# A nanobody against an NHE-RF2-like protein

The binder covered a surface formed by both ends of the target chain: a loop near the N-terminus, a C-terminal helix bearing charged and hydrophobic side chains, and the tail beyond it. The target was Na(+)/H(+) exchange regulatory cofactor NHE-RF2-like from Oncorhynchus, possibly a single domain of it.

Target sequence: MATVELLPRLCHMVKGELGYGFNLHSDRTRRGQFIRSVDPGSPAQHADLRSRDRLVEVNGVNIEALRHSEVVAFIRGGGDETRLLVVDAETDELFKRLGVTPTSTHVKV

Starting nanobody (VHH): QVQLQESGGGLEQAGDSLRLSCAASGLTSNIVLTGWFRQAPGKEREFVAYILTRDGSIYYTNSVKGRFTISRDNAKNTVYLQMNSLKPEDTAVYYCARVAKRRRGGKLEFEAYWGQGTQVTVSS

Modelled complex:
Amino acid sequence: MATVELLPRLCHMVKGELGYGFNLHSDRTRRGQFIRSVDPGSPAQHADLRSRDRLVEVNGVNIEALRHSEVVAFIRGGGDETRLLVVDAETDELFKRLGVTPTSTHVKV
Amino acid sequence: QVQLQESGGGLEQAGDSLRLSCAASGLTSNIVLTGWFRQAPGKEREFVAYILTRDGSIYYTNSVKGRFTISRDNAKNTVYLQMNSLKPEDTAVYYCARVAKRRRGGKLEFEAYWGQGTQVTVSS
């Protein structure tokens, strides 16, 4: 259980021979695109992508209004690297309470 | 019940400095975050800087990094924002906020306390 900085995280990864190593999932009970799993030893794991993270931006573009298939296509269209802006559940709730949309300007490297 | 009052806003020229203060009154347990936010006309509210209570870590939005400094005086229950090298893009209403974290029936909840805001205007 990671107690994080209560900030969005920018996960930058370069595709390996087996891809990025994560699965993206949408859920009928919650709006949004979520990380379902992260493969051990993958670029996604090294970038600190985590299960249950909610995806907010791909390559600086907010994707929250897009359908699952559109988000997958958008990630694929970015070539061999991607920058995913994500929030864990606690950070997601905090930013909703504050009325602030997470953006890449809110991260610390 | 926490009440927050900002002060120190005003009209400045580009390149000037300004210091904002936010005094808090009332008692609140489980504060996890104290910070400054701003809202420019026609834009969403954005964070400027905040301090995490857990470890005192400080974070700035990229556009103010190196120019603004957040600090606090716990004895006075006051947080400050020192704003140096002001730019017209810094024009906004500045709000201080404190966020409490609560657990109710196993659910995580946040409660935000906001000040009334202080206007900062920077002309070129």

All structures, and all verdicts on whether a mutation helped or hurt binding, were computed rather than measured. Residues are numbered sequentially along each chain, not by an antibody scheme.

In the starting model, the binder's CDR3 lay against the target helix around E90–R97, while CDR2 met target E5–L7 and K108. The binder's framework also took part: F37 and W114 rested on target L98, and F47 on target H106. Each candidate was made from, and compared with, the best design so far, called the parent sequence.

## CDR2 at the N-terminal loop, CDR3 at the helix

Candidate 1 combined Y50→L in CDR2 with K101→D in CDR3, and predicted binding was reduced. Binder Y50 had hydrogen-bonded to the backbone of target L6 and leaned on L7, while binder K101 formed a salt bridge with target E90. Leucine cannot make that hydrogen bond, and aspartate would face E90 with a like charge. Either could have mattered, but the candidate had no reliable pose to inspect.

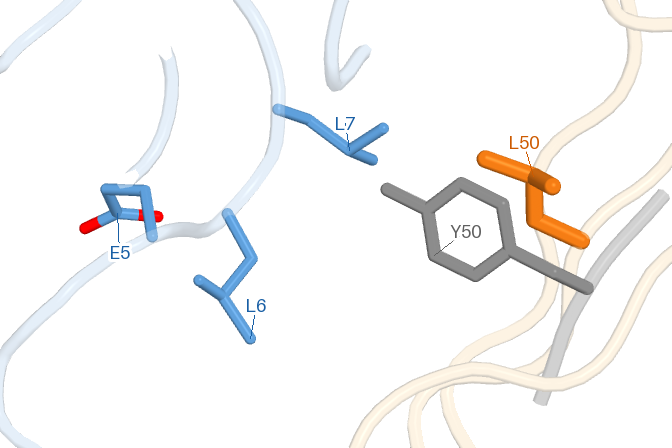
Binder Y50→L, with the old side chain in gray, the new one in orange, and target E5, L6 and L7 in blue. Here and below, any dashes link polar atoms that lie close in one sampled model; the text counts only contacts that most of the models share.

With K101→R and F110→W, both in CDR3, candidate 2 showed a large predicted loss. Binder F110 had nestled among target E90, E93, L94 and R97, its backbone hydrogen-bonded to R97. The new complex was uncertain. Since arginine preserves the charge facing E90, the bulkier tryptophan was the likelier cause.

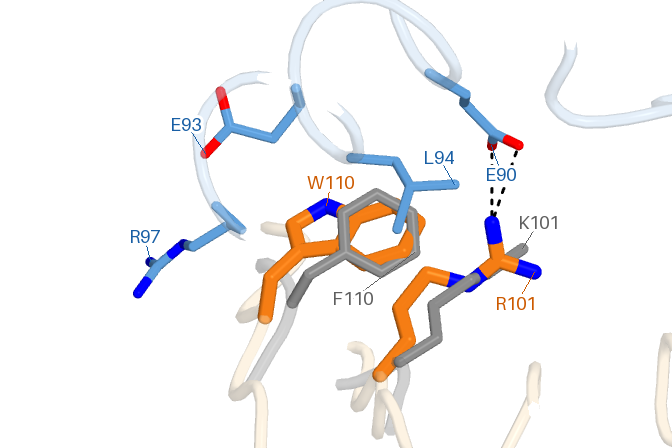
Binder F110→W and K101→R beside target E90, E93, L94 and R97.

Candidate 3, carrying Y50→S and Y59→R in CDR2, underperformed in silico. Both tyrosines had touched target L7, and Y59 also lay against target K108. Serine was perhaps too short to reach the loop backbone, and arginine may have been repelled by K108, though no dependable model confirmed either idea.

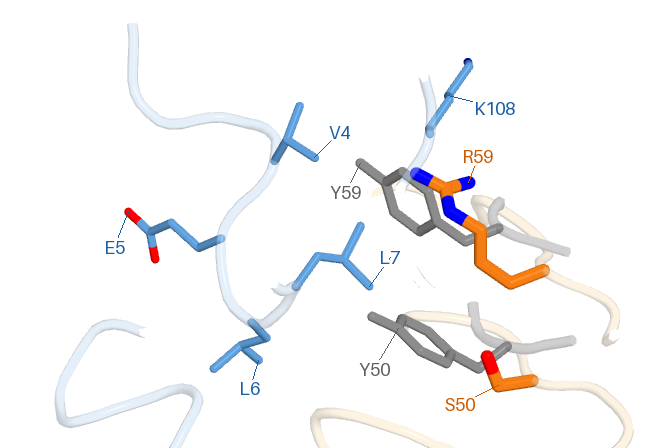
Binder Y59→R and Y50→S with target V4–L7 and K108.

Pairing Y59→R with F110→I in candidate 4 gave much lower predicted affinity. The binder could not be placed with confidence. Isoleucine is hydrophobic, but its branched shape may have been a poor substitute for a flat ring against the helix, and the ring on target L7 was removed at the same time.

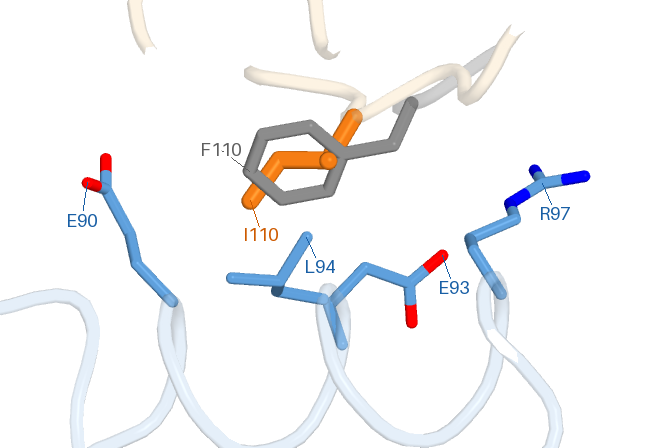
Binder F110→I against target E90, E93, L94 and R97.

Candidate 5 joined L33→Y in CDR1 to F110→W, and predicted binding was sharply reduced. Binder L33 had only grazed target L94, which F110 also contacted, so enlarging both may have crowded the helix. No trustworthy pose emerged. Tryptophan at 110 had now appeared in two large losses, though never alone.

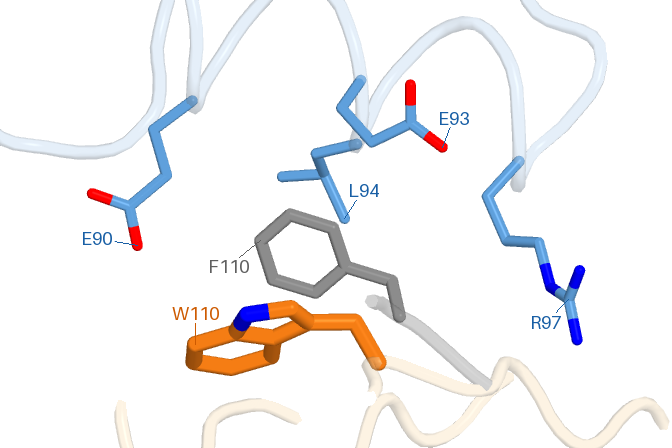
Binder F110→W, with the variant laid onto the earlier design's pose, near target E90, E93, L94 and R97.

## Around target E90 and E5

L33→P in CDR1 and L108→F in CDR3 brought candidate 6 a large predicted loss. Binder L108 had rested against target E90, whose carboxylate would gain no hydrogen-bond partner from phenylalanine. Proline might also have distorted CDR1 near target L94. With the binding geometry unresolved, both explanations remained conjecture.

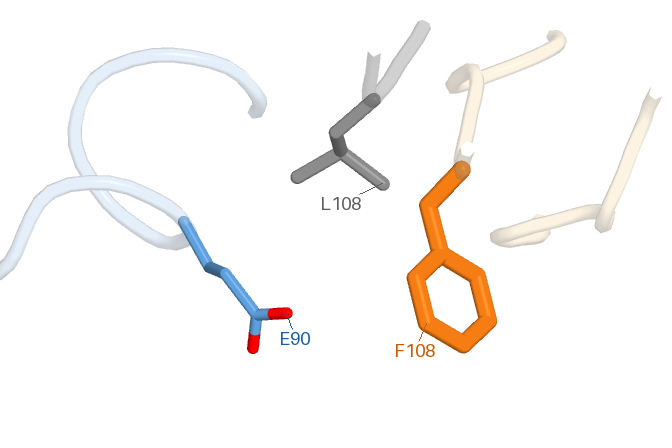
Binder L108→F next to target E90.

Candidate 7 carried T34→S in CDR1 and L108→S in CDR3, and it outperformed the parent sequence in silico. Binder S108 stayed against target E90 and added a hydrogen bond that leucine could not offer. Binder residue 34 had no stable target contact before or after, and binder L52 lost touch with target L6. A small hydroxyl beside a carboxylate plausibly explained the gain, although an indirect effect of S34 was possible. This became the parent sequence.

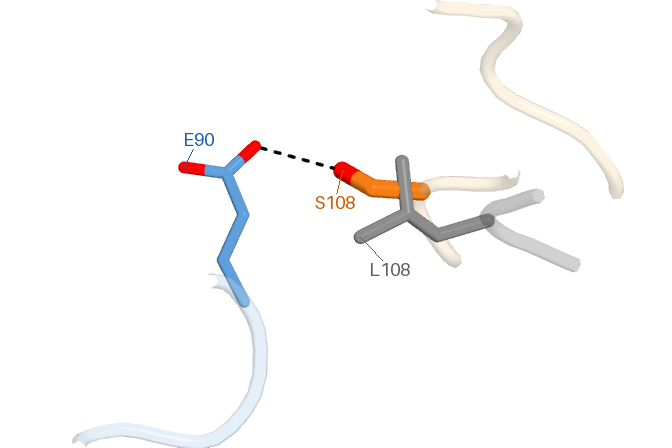
Binder L108→S next to target E90.

In candidate 8, Y50→R in CDR2 came with K101→R in CDR3, and predicted affinity was much higher. Binder residue 50 traded its contacts with target L6 and L7 for a salt bridge to E5 and a hydrogen bond to the E5 backbone. Binder R101 kept the salt bridge with target E90. Elsewhere, binder S57 gained a hydrogen bond to E5, and binder L33 and F47 settled against target L94 and F95, respectively.

Arginine at 50 seemed to suit the loop by reaching both its backbone and its acidic side chain, but the two mutations were not separated. Both were carried forward, alongside S34 and S108, in the new parent sequence.

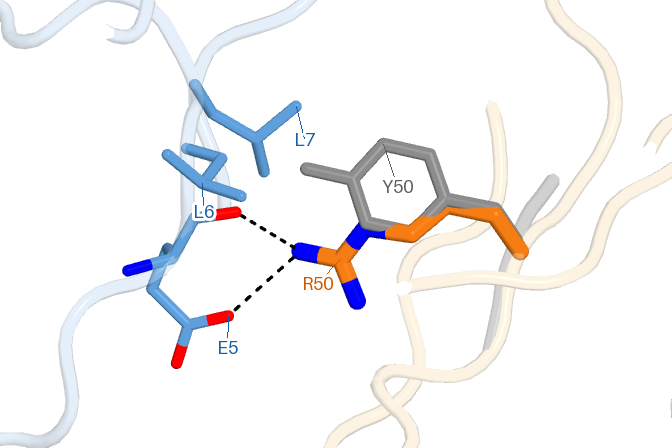
Binder Y50→R with target E5, L6 and L7.

## The C-terminal tail and the neighbouring helix

Candidate 9 introduced L33→F in CDR1 and Y59→T in CDR2, and underperformed markedly in silico. In the parent sequence, binder Y59 spanned target L7 and H106 and hydrogen-bonded to the T105 backbone. Threonine kept only the L7 contact, while binder F33 still touched target L94.

The pose shifted, bringing binder R50 onto target L7 and F110 onto target L6. The R50 salt bridge to target E5 disappeared, as did the contacts of binder L52 with E5 and binder F47 with target F95. Tyrosine's reach may have held the binder in register, though the larger F33 could also have displaced it.

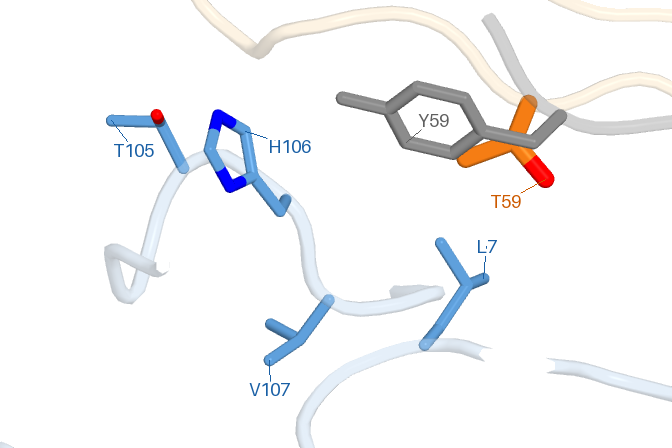
Binder Y59→T among target L7, T105, H106 and V107.

For candidate 10, with S57→G in CDR2 and S108→N in CDR3, predicted binding was reduced. Glycine gave up the hydrogen bonds from binder S57 to target E5 and K108. Binder N108 still hydrogen-bonded to target E90 but no longer fitted closely against it. Binder L52 also left target E5, and binder R50 ended up near the like charge of target K108, suggesting that S57 had helped organize this charged cluster.

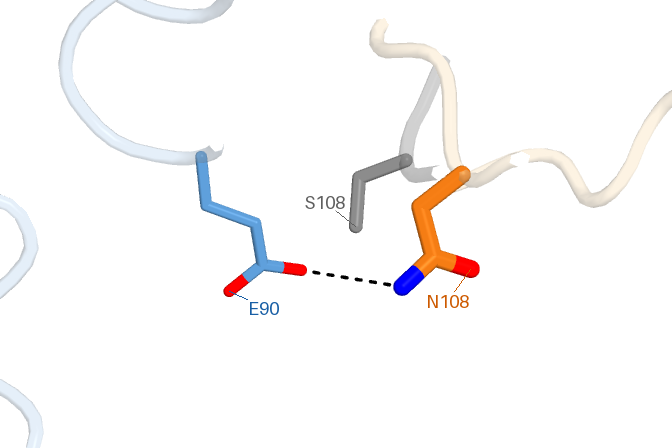
Binder S108→N beside target E90.

Y59→S and R101→Y produced a large predicted loss in candidate 11. Serine at binder 59 was probably too small to bridge the target's loop and tail, and neutral tyrosine at binder 101 could not keep the salt bridge to target E90. The modelled complex was too uncertain to apportion the loss.

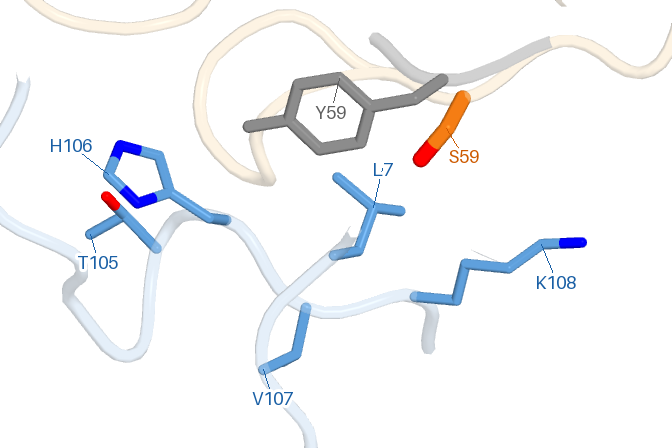
Binder Y59→S with target L7 and T105–K108.

## CDR2 beside the target's N-terminus

Candidate 12 changed CDR2 through L52→T and D55→S, and its predicted affinity was far lower. Binder L52 had lain against target E5, whereas threonine made no lasting contact, nor did either side chain at binder 55. Further away, binder L33 and F47 came off target L94 and F95, and the backbone of binder I58 lost its hydrogen bond to target K108. These scattered losses suggested that this stretch of CDR2 helped seat the wider interface.

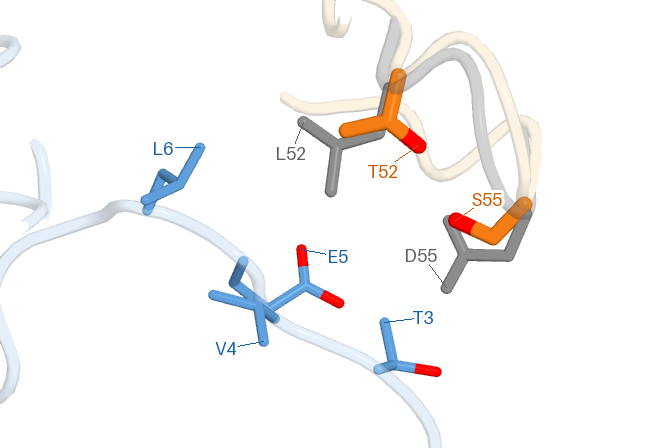
Binder L52→T and D55→S near target T3–L6.

At the same positions, candidate 13 carried L52→H and D55→N, and predicted binding was greatly reduced. No convincing pose was found. Histidine's polar ring may have fitted against target E5 less well than leucine. Both this candidate and the previous one also removed the charge of binder D55, whose role, if any, the contacts did not explain.

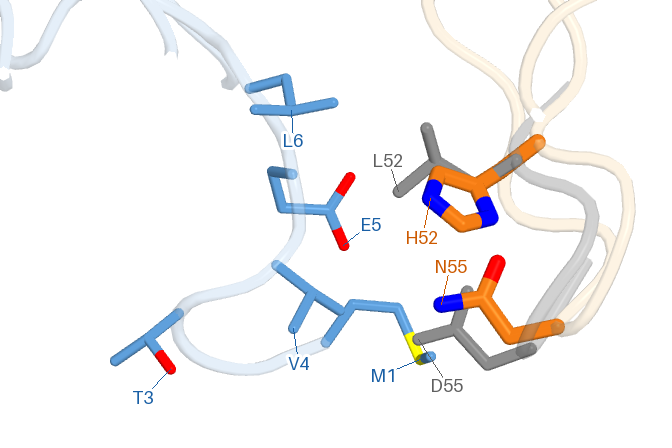
Binder L52→H and D55→N near target M1 and T3–L6.

Candidate 14 paired S57→L in CDR2 with E111→W in CDR3 and suffered a large predicted loss. Leucine could not reproduce serine's hydrogen bonds to target E5 and K108, and would put a nonpolar group between those charges. Binder E111 had merely brushed target R97, so without a credible pose the effect of tryptophan stayed unclear.

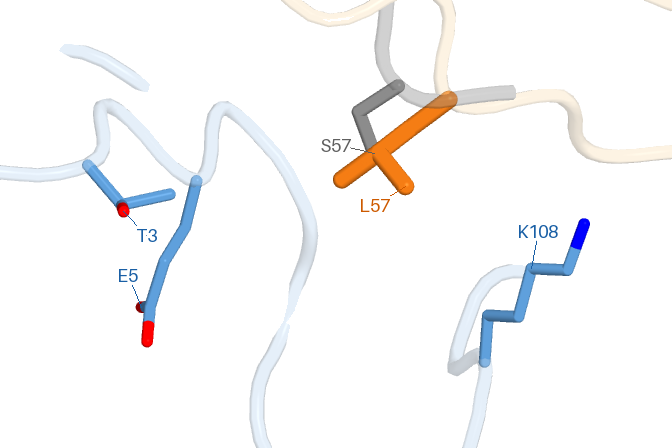
Binder S57→L with target T3, E5 and K108.

## Target L7 and E90

Candidate 15, bearing Y59→L and S108→G, strongly underperformed in silico. Leucine might still have touched target L7, but it lacked a hydroxyl for the T105 backbone. Glycine removed the binder hydroxyl facing target E90 and may have loosened CDR3. These were chemical inferences, as the binder's placement was uncertain.

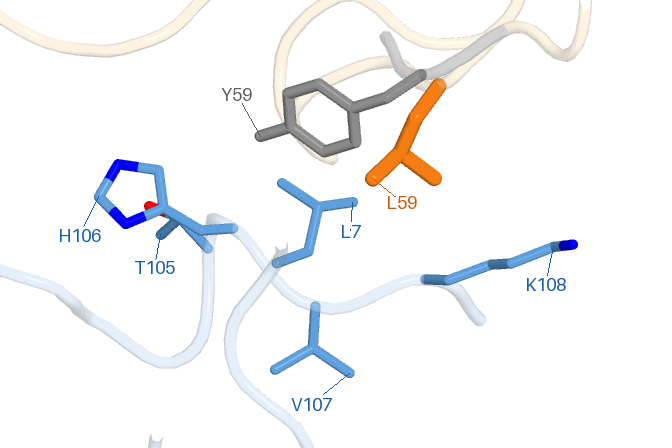
Binder Y59→L with target L7 and T105–K108.

With R101→V and S108→Y in CDR3, candidate 16 had much lower predicted affinity. Both original residues had engaged target E90. Valine offered no charge for a salt bridge, and tyrosine would hold its hydroxyl much farther out than serine, probably too far for the same hydrogen bond. No reliable complex was obtained, and the parent sequence stood.

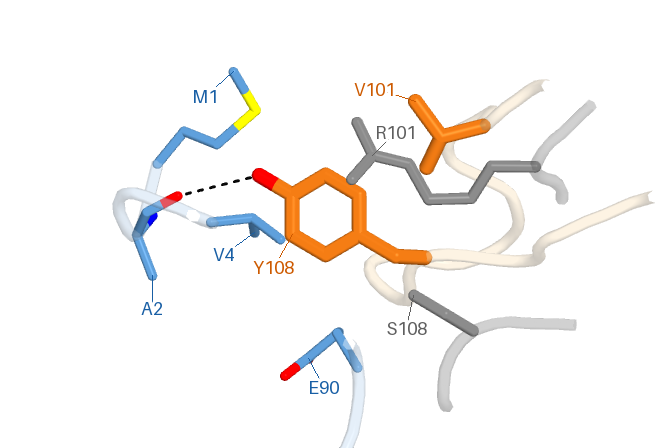
Binder S108→Y and R101→V with target M1, A2, V4 and E90.

## The whole interface

The best design was candidate 8, which differed from the start by T34→S, Y50→R, K101→R and L108→S. Its predicted binding was greatly improved over the starting nanobody, and its interface was modelled with confidence.

Final sequence: QVQLQESGGGLEQAGDSLRLSCAASGLTSNIVLSGWFRQAPGKEREFVARILTRDGSIYYTNSVKGRFTISRDNAKNTVYLQMNSLKPEDTAVYYCARVARRRRGGKSEFEAYWGQGTQVTVSS

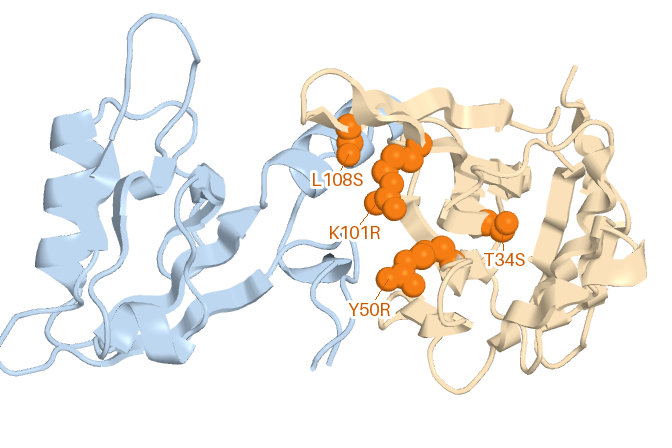
The whole final complex, with the target in pale blue, the binder in pale orange and the side chains that differ from the start as orange spheres.

Because mutations always came in pairs, preferences at single positions remained inferences. The predictions favored a binder that met target E5 and E90 each with a positive side chain and a small hydroxyl: R50 and S57 for E5, and R101 and S108 for E90. They also favored keeping binder Y59 to span the target's loop and tail, F110 against the helix, and L52 against E5. Binder L33, F37, F47, V99 and W114 covered the hydrophobic patch of target L94, F95, L98 and V100, although only L33 among them was varied.

On this computed evidence, a binder should avoid losing the positive charge at 101, replacing the rings at 59 and 110, or swapping the serines at 57 and 108 for glycine or larger residues. Aromatic residues or proline at 33, and polar replacements at 52 combined with loss of D55, were also disfavored.